# A nanobody against glutaredoxin-c10, edit by edit

The surface that this nanobody covered on glutaredoxin-c10, a flowering-plant protein, was mostly helical: a hydrophobic patch with charged and polar residues around its rim.

Target sequence: MSENPVIIFSRSSCCMCHVMRRLLSAVGVHPTVIELEEGEIAGAAAVCGADFATPALCIGGACVGGLESMVALHLSNNLVPKLVEAGALKKEIVG

Starting nanobody: QVQLQESGGGLVQPGGSLRLSCAASGRGLRINGGSWFRQAPGKEREFVATANFRDGFTFYADSVQGRFTVSRDNAKNTVYLQMNSLKPEDTAVYYCAIKLSDDDPSGELYWGQGTQVTVSS

Backbone model:
């Protein structure tokens, strides 16, 4: 079982990674940010595809893409359900 | 097919204000969300703001927080970006990106062609 259901792969600090972290925090999630070293790239590529770009968001072991993909997921109301499915958020059932 | 018309850009002095518009046309439209990105010369495109109009969630880049506001006019199928207290570093081509609910199973954003904002004395 993964103890890190939400991961951001990064090669360096950048404003896109910061925006991704802030957006996730606004919905109640604090991701694990992994700054990739050269020896770690193959592992990240196995999750995100050989041609992935950083920063890359992975939820529940599946890469969903960068900031634009994350915004698209959020605006389509698919981001929170993915976070719930991965165990990063509890489904909010009120009433 | 969805068509986006961006407008409202131009030249403004520092401290000034502009309101950008992104009007969507097409059959069966409902704008469920709107985002703004910008690209300055020689730089990569960067995030500015997003709003989910279903639940009222909004989120702004640190550089524009408190100065910019995203809104929607339902009757006009238009998303706005109100930009106040403009600074030279806000100079860029601004792109709207919208999410529609109807007839859009792809989950992709629809992008405008961009409008130039120039802040200079």
């Amino acid at each position: 079982m993964s103890e890190n259901p939400v991961i951001i792969f990064s090669r360096s600090s950048c404003c896109m990674c910061h925006v991704m972290r802030r957006l996730l925090s606004a919905v109640g999630v604090h991701p694990t940010v992994i700054e990739l070293e050269e020896g770690e790239i193959a592992g990240a590529a196995a999750v995100c595809g050989a041609d992935f770009a950083t920063p890359a968001l992975c939820i529940g072991g599946a890469c969903v893409g960068g900031l634009e993909s994350m915004v698209a997921l959020h605006l389509s109301n698919n981001l929170v359900p993915k976070l719930v499915e991965a165990g990063a958020l509890k489904k909010e059932i009120v009433g | 097919q969805v068509q986006l018309q961006e407008s409202g850009g131009g030249l403004v002095q520092p401290g000034g204000s502009l309101r950008l518009s992104c009007a969507a046309s097409g059959r069966g439209l409902r704008i469920n969300g709107g985002s703004w990105f910008r690209q300055a010369p020689g730089k990569e495109r960067e995030f500015v703001a997003t709003a989910n109009f279903r639940d009222g969630f909004t989120f702004y880049a640190d550089s524009v927080q408190g100065r910019f506001t995203v809104s929607r006019d339902n009757a006009k199928n238009t998303v706005y970006l109100q930009m106040n207290s403009l600074k030279p570093e806000d100079t860029a081509v601004y792109y709207c990106a919208i999410k529609l609910s109807d007839d859009d199973p792809s989950g992709e954003l629809y992008w405008g062609q961009g409008t130039q904002v120039t802040v200079s004395s």

Every structure and binding outcome here was predicted by computer, and none was measured. Numbering runs sequentially along each chain and follows no antibody scheme.

The patch comprised target V19, L23, A26, V27, L67, V71, A72 and L75, bordered by H18, R22, E68, H74, S76 and N77. The nanobody met it with CDR2, CDR3 and framework residues. A script chose the edits, all in the nanobody, and applied them to the current lead, initially the starting design.

## R54K, F57H and K99Y

The predicted verdict on R54K, F57H and K99Y was destabilizing for binding. In CDR2, R54 had hydrogen-bonded to target N77 and the L75 backbone, whereas lysine only grazed N77. F57 had rested against target L23, A26, V27 and H74, but the smaller, more polar histidine held no lasting contact. Y99 in CDR3 still met target L75 and S76, so the CDR2 losses were the likelier cause.

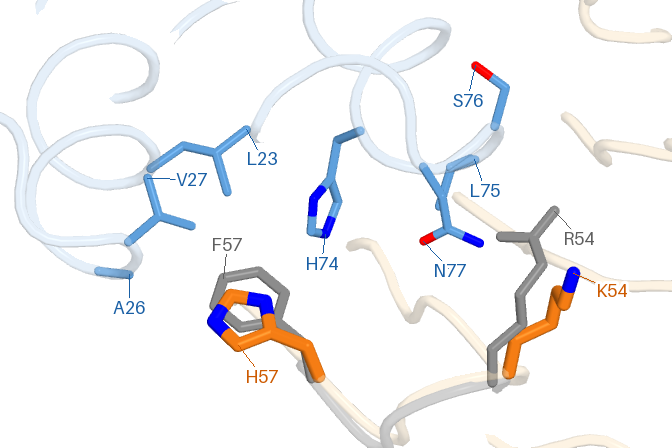
F57H and R54K near target L23, A26, V27 and H74 to N77, with old side chains gray, new ones orange and target residues blue. Each close-up shows one of several predicted models, with close polar atoms joined by dashes; the text counts only contacts that most of the models share.

## F57Y and L109S

All told, the F57Y and L109S variant was predicted to bind far more weakly than the current lead. It could not be placed reliably, so its contacts were unknown. Tyrosine brought a hydroxyl to a largely nonpolar site, while serine removed the CDR3 leucine that had covered target A72 and L75. Either could have been costly.

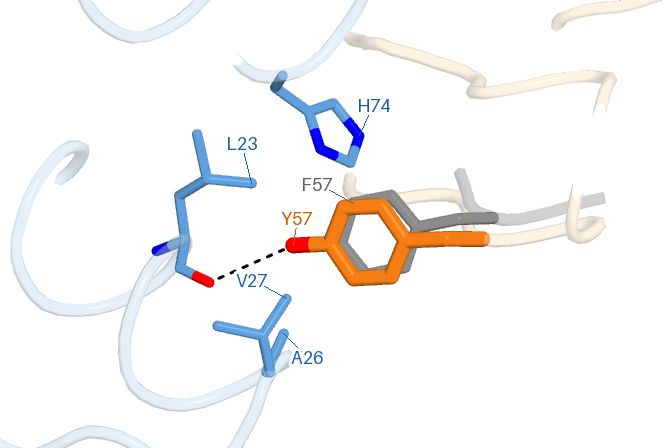
F57Y beside target L23, A26, V27 and H74.

## G33E and R54P

Following G33E and R54P, the target was expected to be bound far worse, with no dependable binding geometry. G33 in CDR1 had just brushed target L75, a poor neighbor for a carboxylate. Proline could not supply the arginine's hydrogen bonds and would also constrain CDR2.

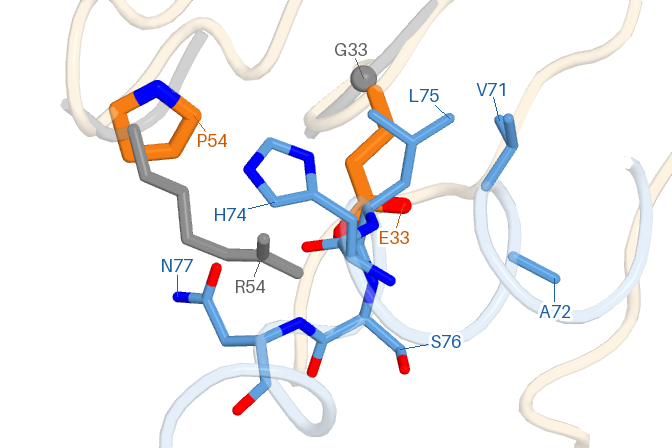
R54P and G33E laid onto the earlier design's pose, near target V71, A72 and H74 to N77.

## G33M and N52S

With the current lead as the baseline, G33M and N52S sharply lowered predicted affinity and left the complex uncertain. Methionine should suit target L75 chemically, but there may have been no room for it. Serine may have been too short to keep the hydrogen bond from CDR2's N52 to target N77.

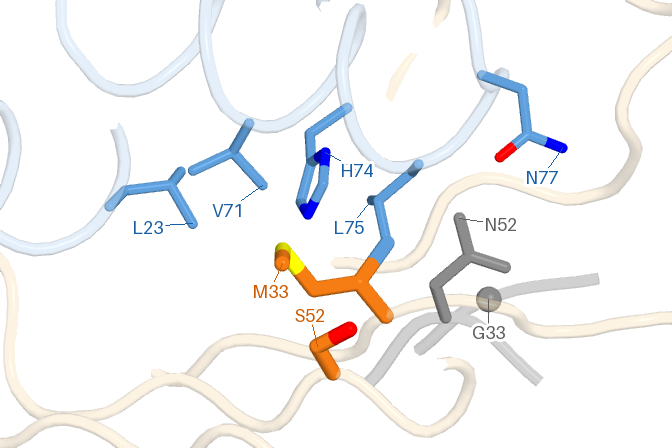
G33M and N52S with target L23, V71, H74, L75 and N77.

## S35N and N52G

As a variant of the current lead, S35N with N52G was a much weaker predicted binder, without a trustworthy placement. Glycine deleted the amide that had bonded to target N77. Asparagine put a larger polar group where S35, in CDR1, had skimmed the nonpolar target residues V71 and L75.

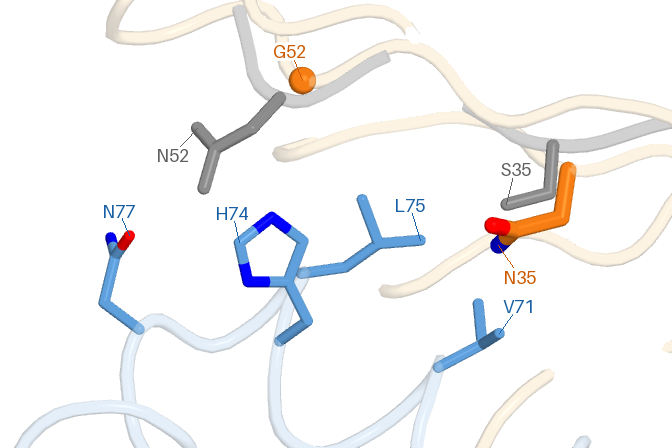
N52G and S35N near target V71, H74, L75 and N77.

## T50S, N52W and L109F

T50S, N52W and L109F were together computed to be strongly destabilizing for binding, and no clear arrangement emerged. T50 in CDR2 had made only glancing contact with target V71 and L75. The large rings at 52 and 109 seemed the greater disturbance, since both replaced established contacts and might have crowded the helix.

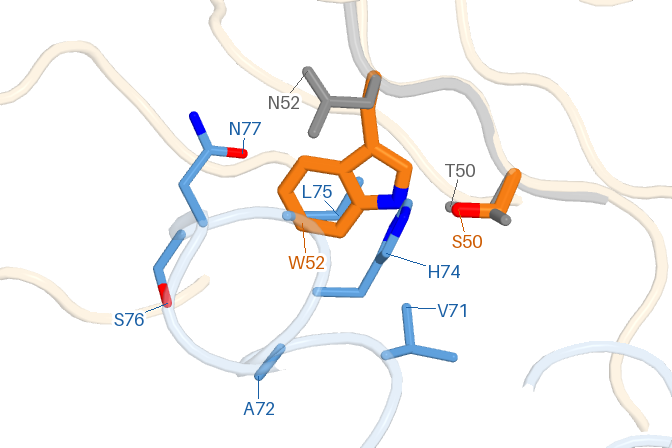
N52W and T50S laid onto the earlier design's pose, with target V71, A72 and H74 to N77.

## G33L and K99E

The G33L and K99E variant bound far more weakly in the prediction and could not be positioned with confidence. Leucine added bulk beside target L75, while glutamate reversed the charge of a residue lying against L75 and S76. Crowding and an unpartnered carboxylate were both plausible explanations.

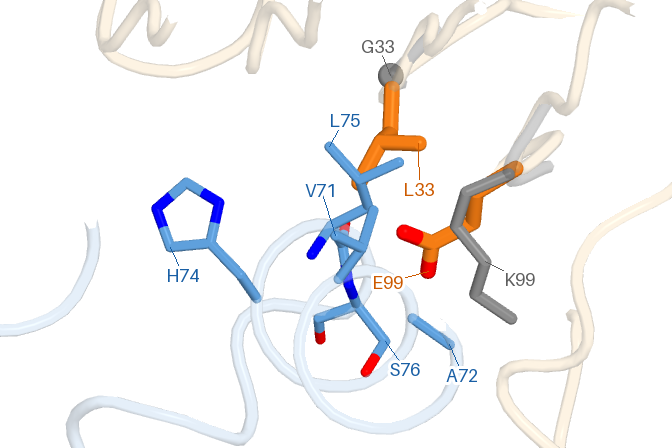
K99E and G33L laid onto the earlier design's pose, near target V71, A72 and H74 to S76.

## G33M, K99W and L109F

After G33M, K99W and L109F, predicted binding was far worse than the current lead's, and the pose was unreliable. All three edits enlarged residues around target L75. Hydrophobic side chains suit such a surface only if they fit, and together these may have held the proteins apart.

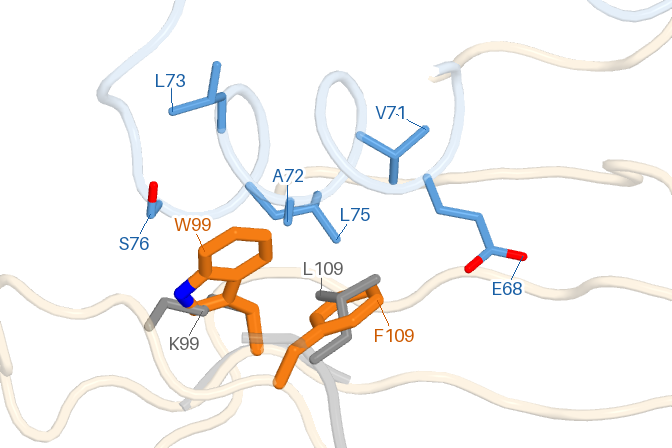
L109F and K99W laid onto the earlier design's pose, with target E68, V71, A72, L73, L75 and S76.

## G34Q, F57L and F59Y

G34Q, F57L and F59Y lowered predicted affinity relative to the current lead. L57 kept target H74 but lost L23, A26 and V27. Nearby in CDR2, F59 had lain against target R22 and L23, whereas tyrosine met L23 and A26. Q34 in CDR1 grazed target L75 as glycine had, and N52 gained contact with that leucine, apparently too little to offset the missing ring at 57.

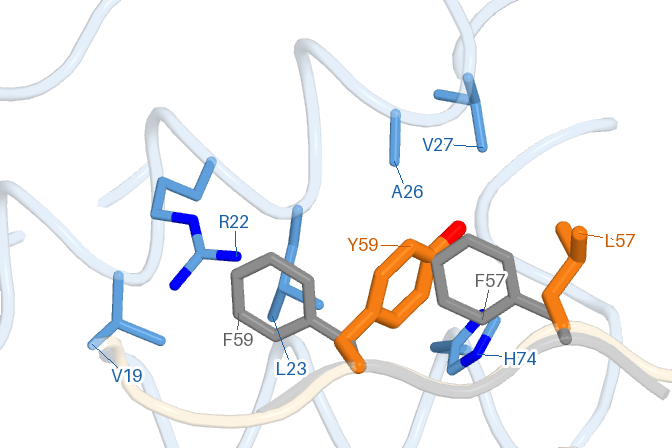
F59Y and F57L against target V19, R22, L23, A26, V27 and H74.

## R54K, F57Q and F59Y

The variant carrying R54K, F57Q and F59Y was a far weaker predicted binder, with no credible placement. It shared R54K with the first variant and F59Y with the preceding one, both milder setbacks. A flexible, polar glutamine was probably a poor cover for target L23 and V27, though the losses may simply have accumulated.

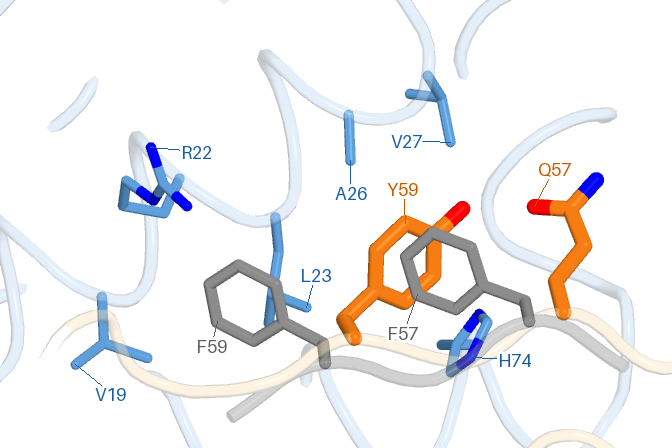
F59Y and F57Q near target V19, R22, L23, A26, V27 and H74.

## F57R, F59Y and G107A

For F57R, F59Y and G107A, the computed effect on binding was destabilizing. R57 retained only a faint contact with target V27, and Y59 again exchanged R22 for A26. A107 in CDR3 skimmed target A72 much as glycine had. Losing the phenylalanine's broad nonpolar contact again seemed the best explanation.

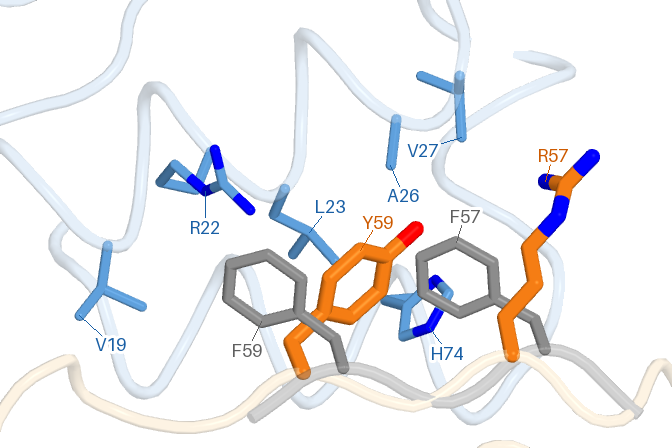
F59Y and F57R with target V19, R22, L23, A26, V27 and H74.

## G33R, S35V and F59R

Overall, the G33R, S35V and F59R variant was expected to bind much more weakly, and its orientation was unresolved. Valine was a reasonable match for target V71 and L75. However, one arginine brought bulk and charge toward L75, and the other replaced a ring beside target R22, where like charges could repel.

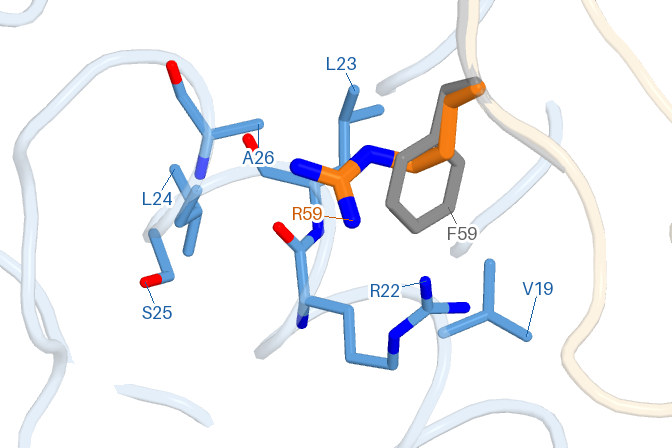
F59R laid onto the earlier design's pose, near target V19 and R22 to A26.

## G33D and G34T

Following G33D and G34T, the modelled binding was far worse and the complex poorly defined. Both glycines had lain just within reach of target L75. Replacing them put polar groups near that leucine and may have restricted the CDR1 backbone.

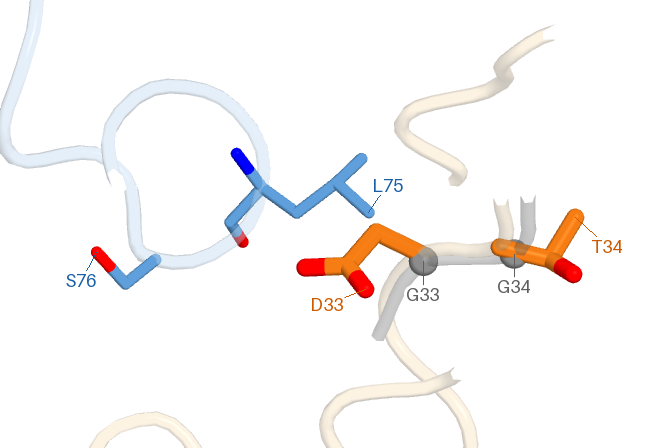
G33D and G34T laid onto the earlier design's pose, beside target L75 and S76.

## G33D and G107D

Against the current lead, G33D and G107D greatly reduced predicted affinity, with no convincing pose. The glycines had lightly contacted target L75 and A72, respectively, and neither of those side chains could compensate an aspartate's charge.

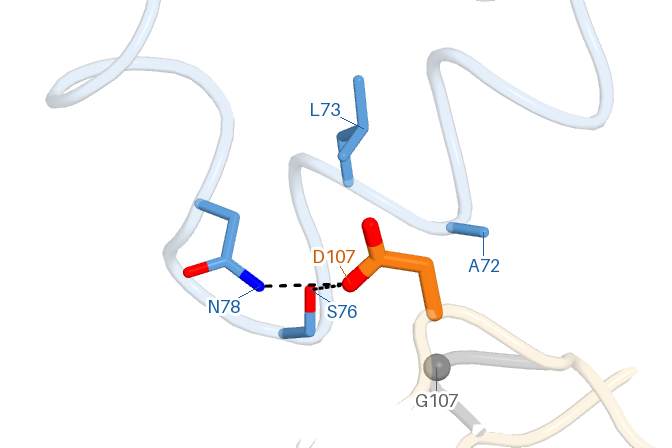
G107D near target A72, L73, S76 and N78.

## N52D and R54V

With N52D and R54V, the nanobody was a weaker predicted binder than the current lead. D52 merely brushed target H74, L75 and N77, and V54 had no persistent contact. The hydrogen bonds from both positions were gone, probably because neither new side chain could act as a donor.

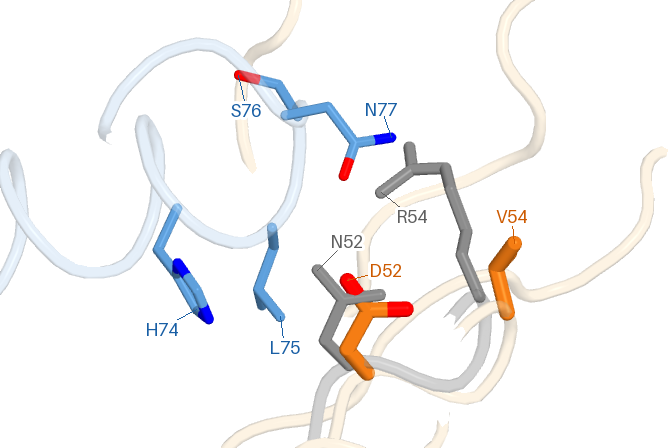
N52D and R54V beside target H74, L75, S76 and N77.

## G33L, S35W and F57E

The prediction for G33L, S35W and F57E was strongly destabilizing for binding, and gave no reliable geometry. Leucine and tryptophan may have overfilled the space by target V71 and L75, while glutamate substituted a charge for the ring covering L23, A26 and V27.

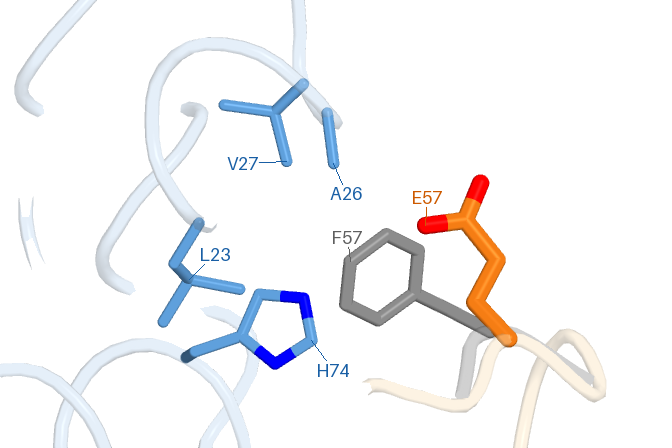
F57E laid onto the earlier design's pose, with target L23, A26, V27 and H74.

## K99A and G107N

All told, the K99A and G107N variant was predicted to bind more strongly, and it became the current lead. Alanine kept the lysine's contacts with target L75 and S76, and N107 still only grazed A72. The gains lay elsewhere in CDR3: the D102 backbone hydrogen-bonded to target N78, and L109 reached E68 and V71. A smaller residue at 99 may have let the loop settle closer, consistent with the poorer tyrosine, tryptophan and glutamate variants, but neither edit was tested alone.

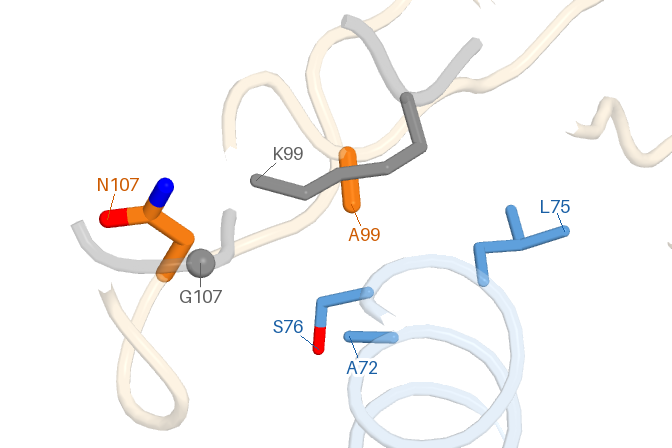
K99A and G107N near target A72, L75 and S76.

## G34R, D55P and P105R

After G34R, D55P and P105R, the target was expected to be bound better than by the current lead, so these edits were also kept. R34 only skimmed target L75, and positions 55 in CDR2 and 105 in CDR3 had no sustained contact before or after.

N52 now lay against target H74 and hydrogen-bonded to its backbone, while R54's backbone bonded to N77. R54 gave up its packing against N77 and its bond to L75, and A99 lost S76. Proline may have reshaped CDR2, but the contacts did not clearly explain the gain.

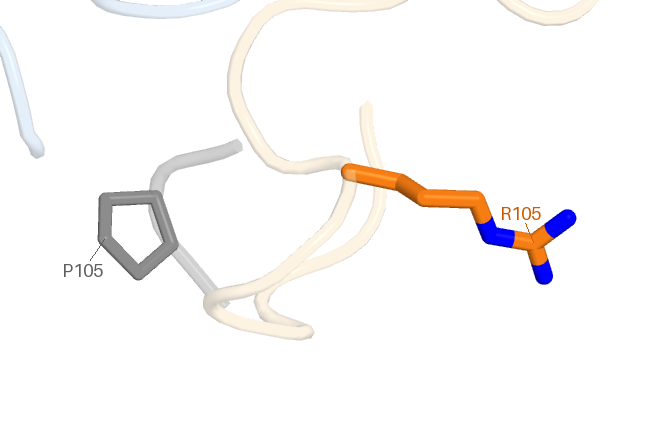
P105R, with the old binder laid onto the new pose and no target residue close enough to be drawn.

## What the predictions favored

The best design carried G34R, D55P, K99A, P105R and G107N. Its predicted binding was far better than the start's, although the modelled interface was only moderately confident.

Final nanobody: QVQLQESGGGLVQPGGSLRLSCAASGRGLRINGRSWFRQAPGKEREFVATANFRPGFTFYADSVQGRFTVSRDNAKNTVYLQMNSLKPEDTAVYYCAIALSDDDRSNELYWGQGTQVTVSS

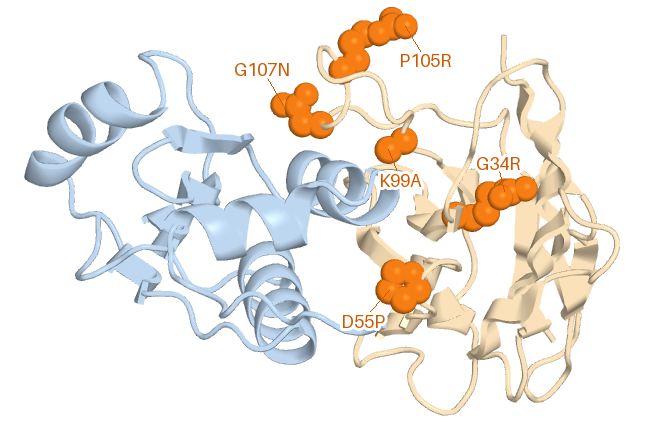
The whole final complex, with the target pale blue, the binder pale orange and side chains that differ from the start as orange spheres.

The predictions favored aromatic cover for the hydrophobic patch, with binder F57 and F59 over target L23 and A26, and framework F37 and F47 against V71. Along the helix from target E68 to L75, they favored compact aliphatic side chains, A99 and L109.

The rim called for polar partners. Binder N52 hydrogen-bonded to target H74 and N77, with N32 and the R54 backbone also engaging N77. The backbones of binder S106 and N107 bonded to target S76 and S69, respectively. In the unedited framework, D62 formed a salt bridge with target R22, and R45 with E68.

Every variant that replaced binder G33, S35, N52, R54, F57, F59 or L109 was predicted to bind worse, though edits always came in groups. On that evidence, the predictions favored keeping glycine at 33, a hydrogen-bonding amide at 52 and phenylalanine at 57, and avoiding large rings at 99 or acidic side chains against the hydrophobic patch.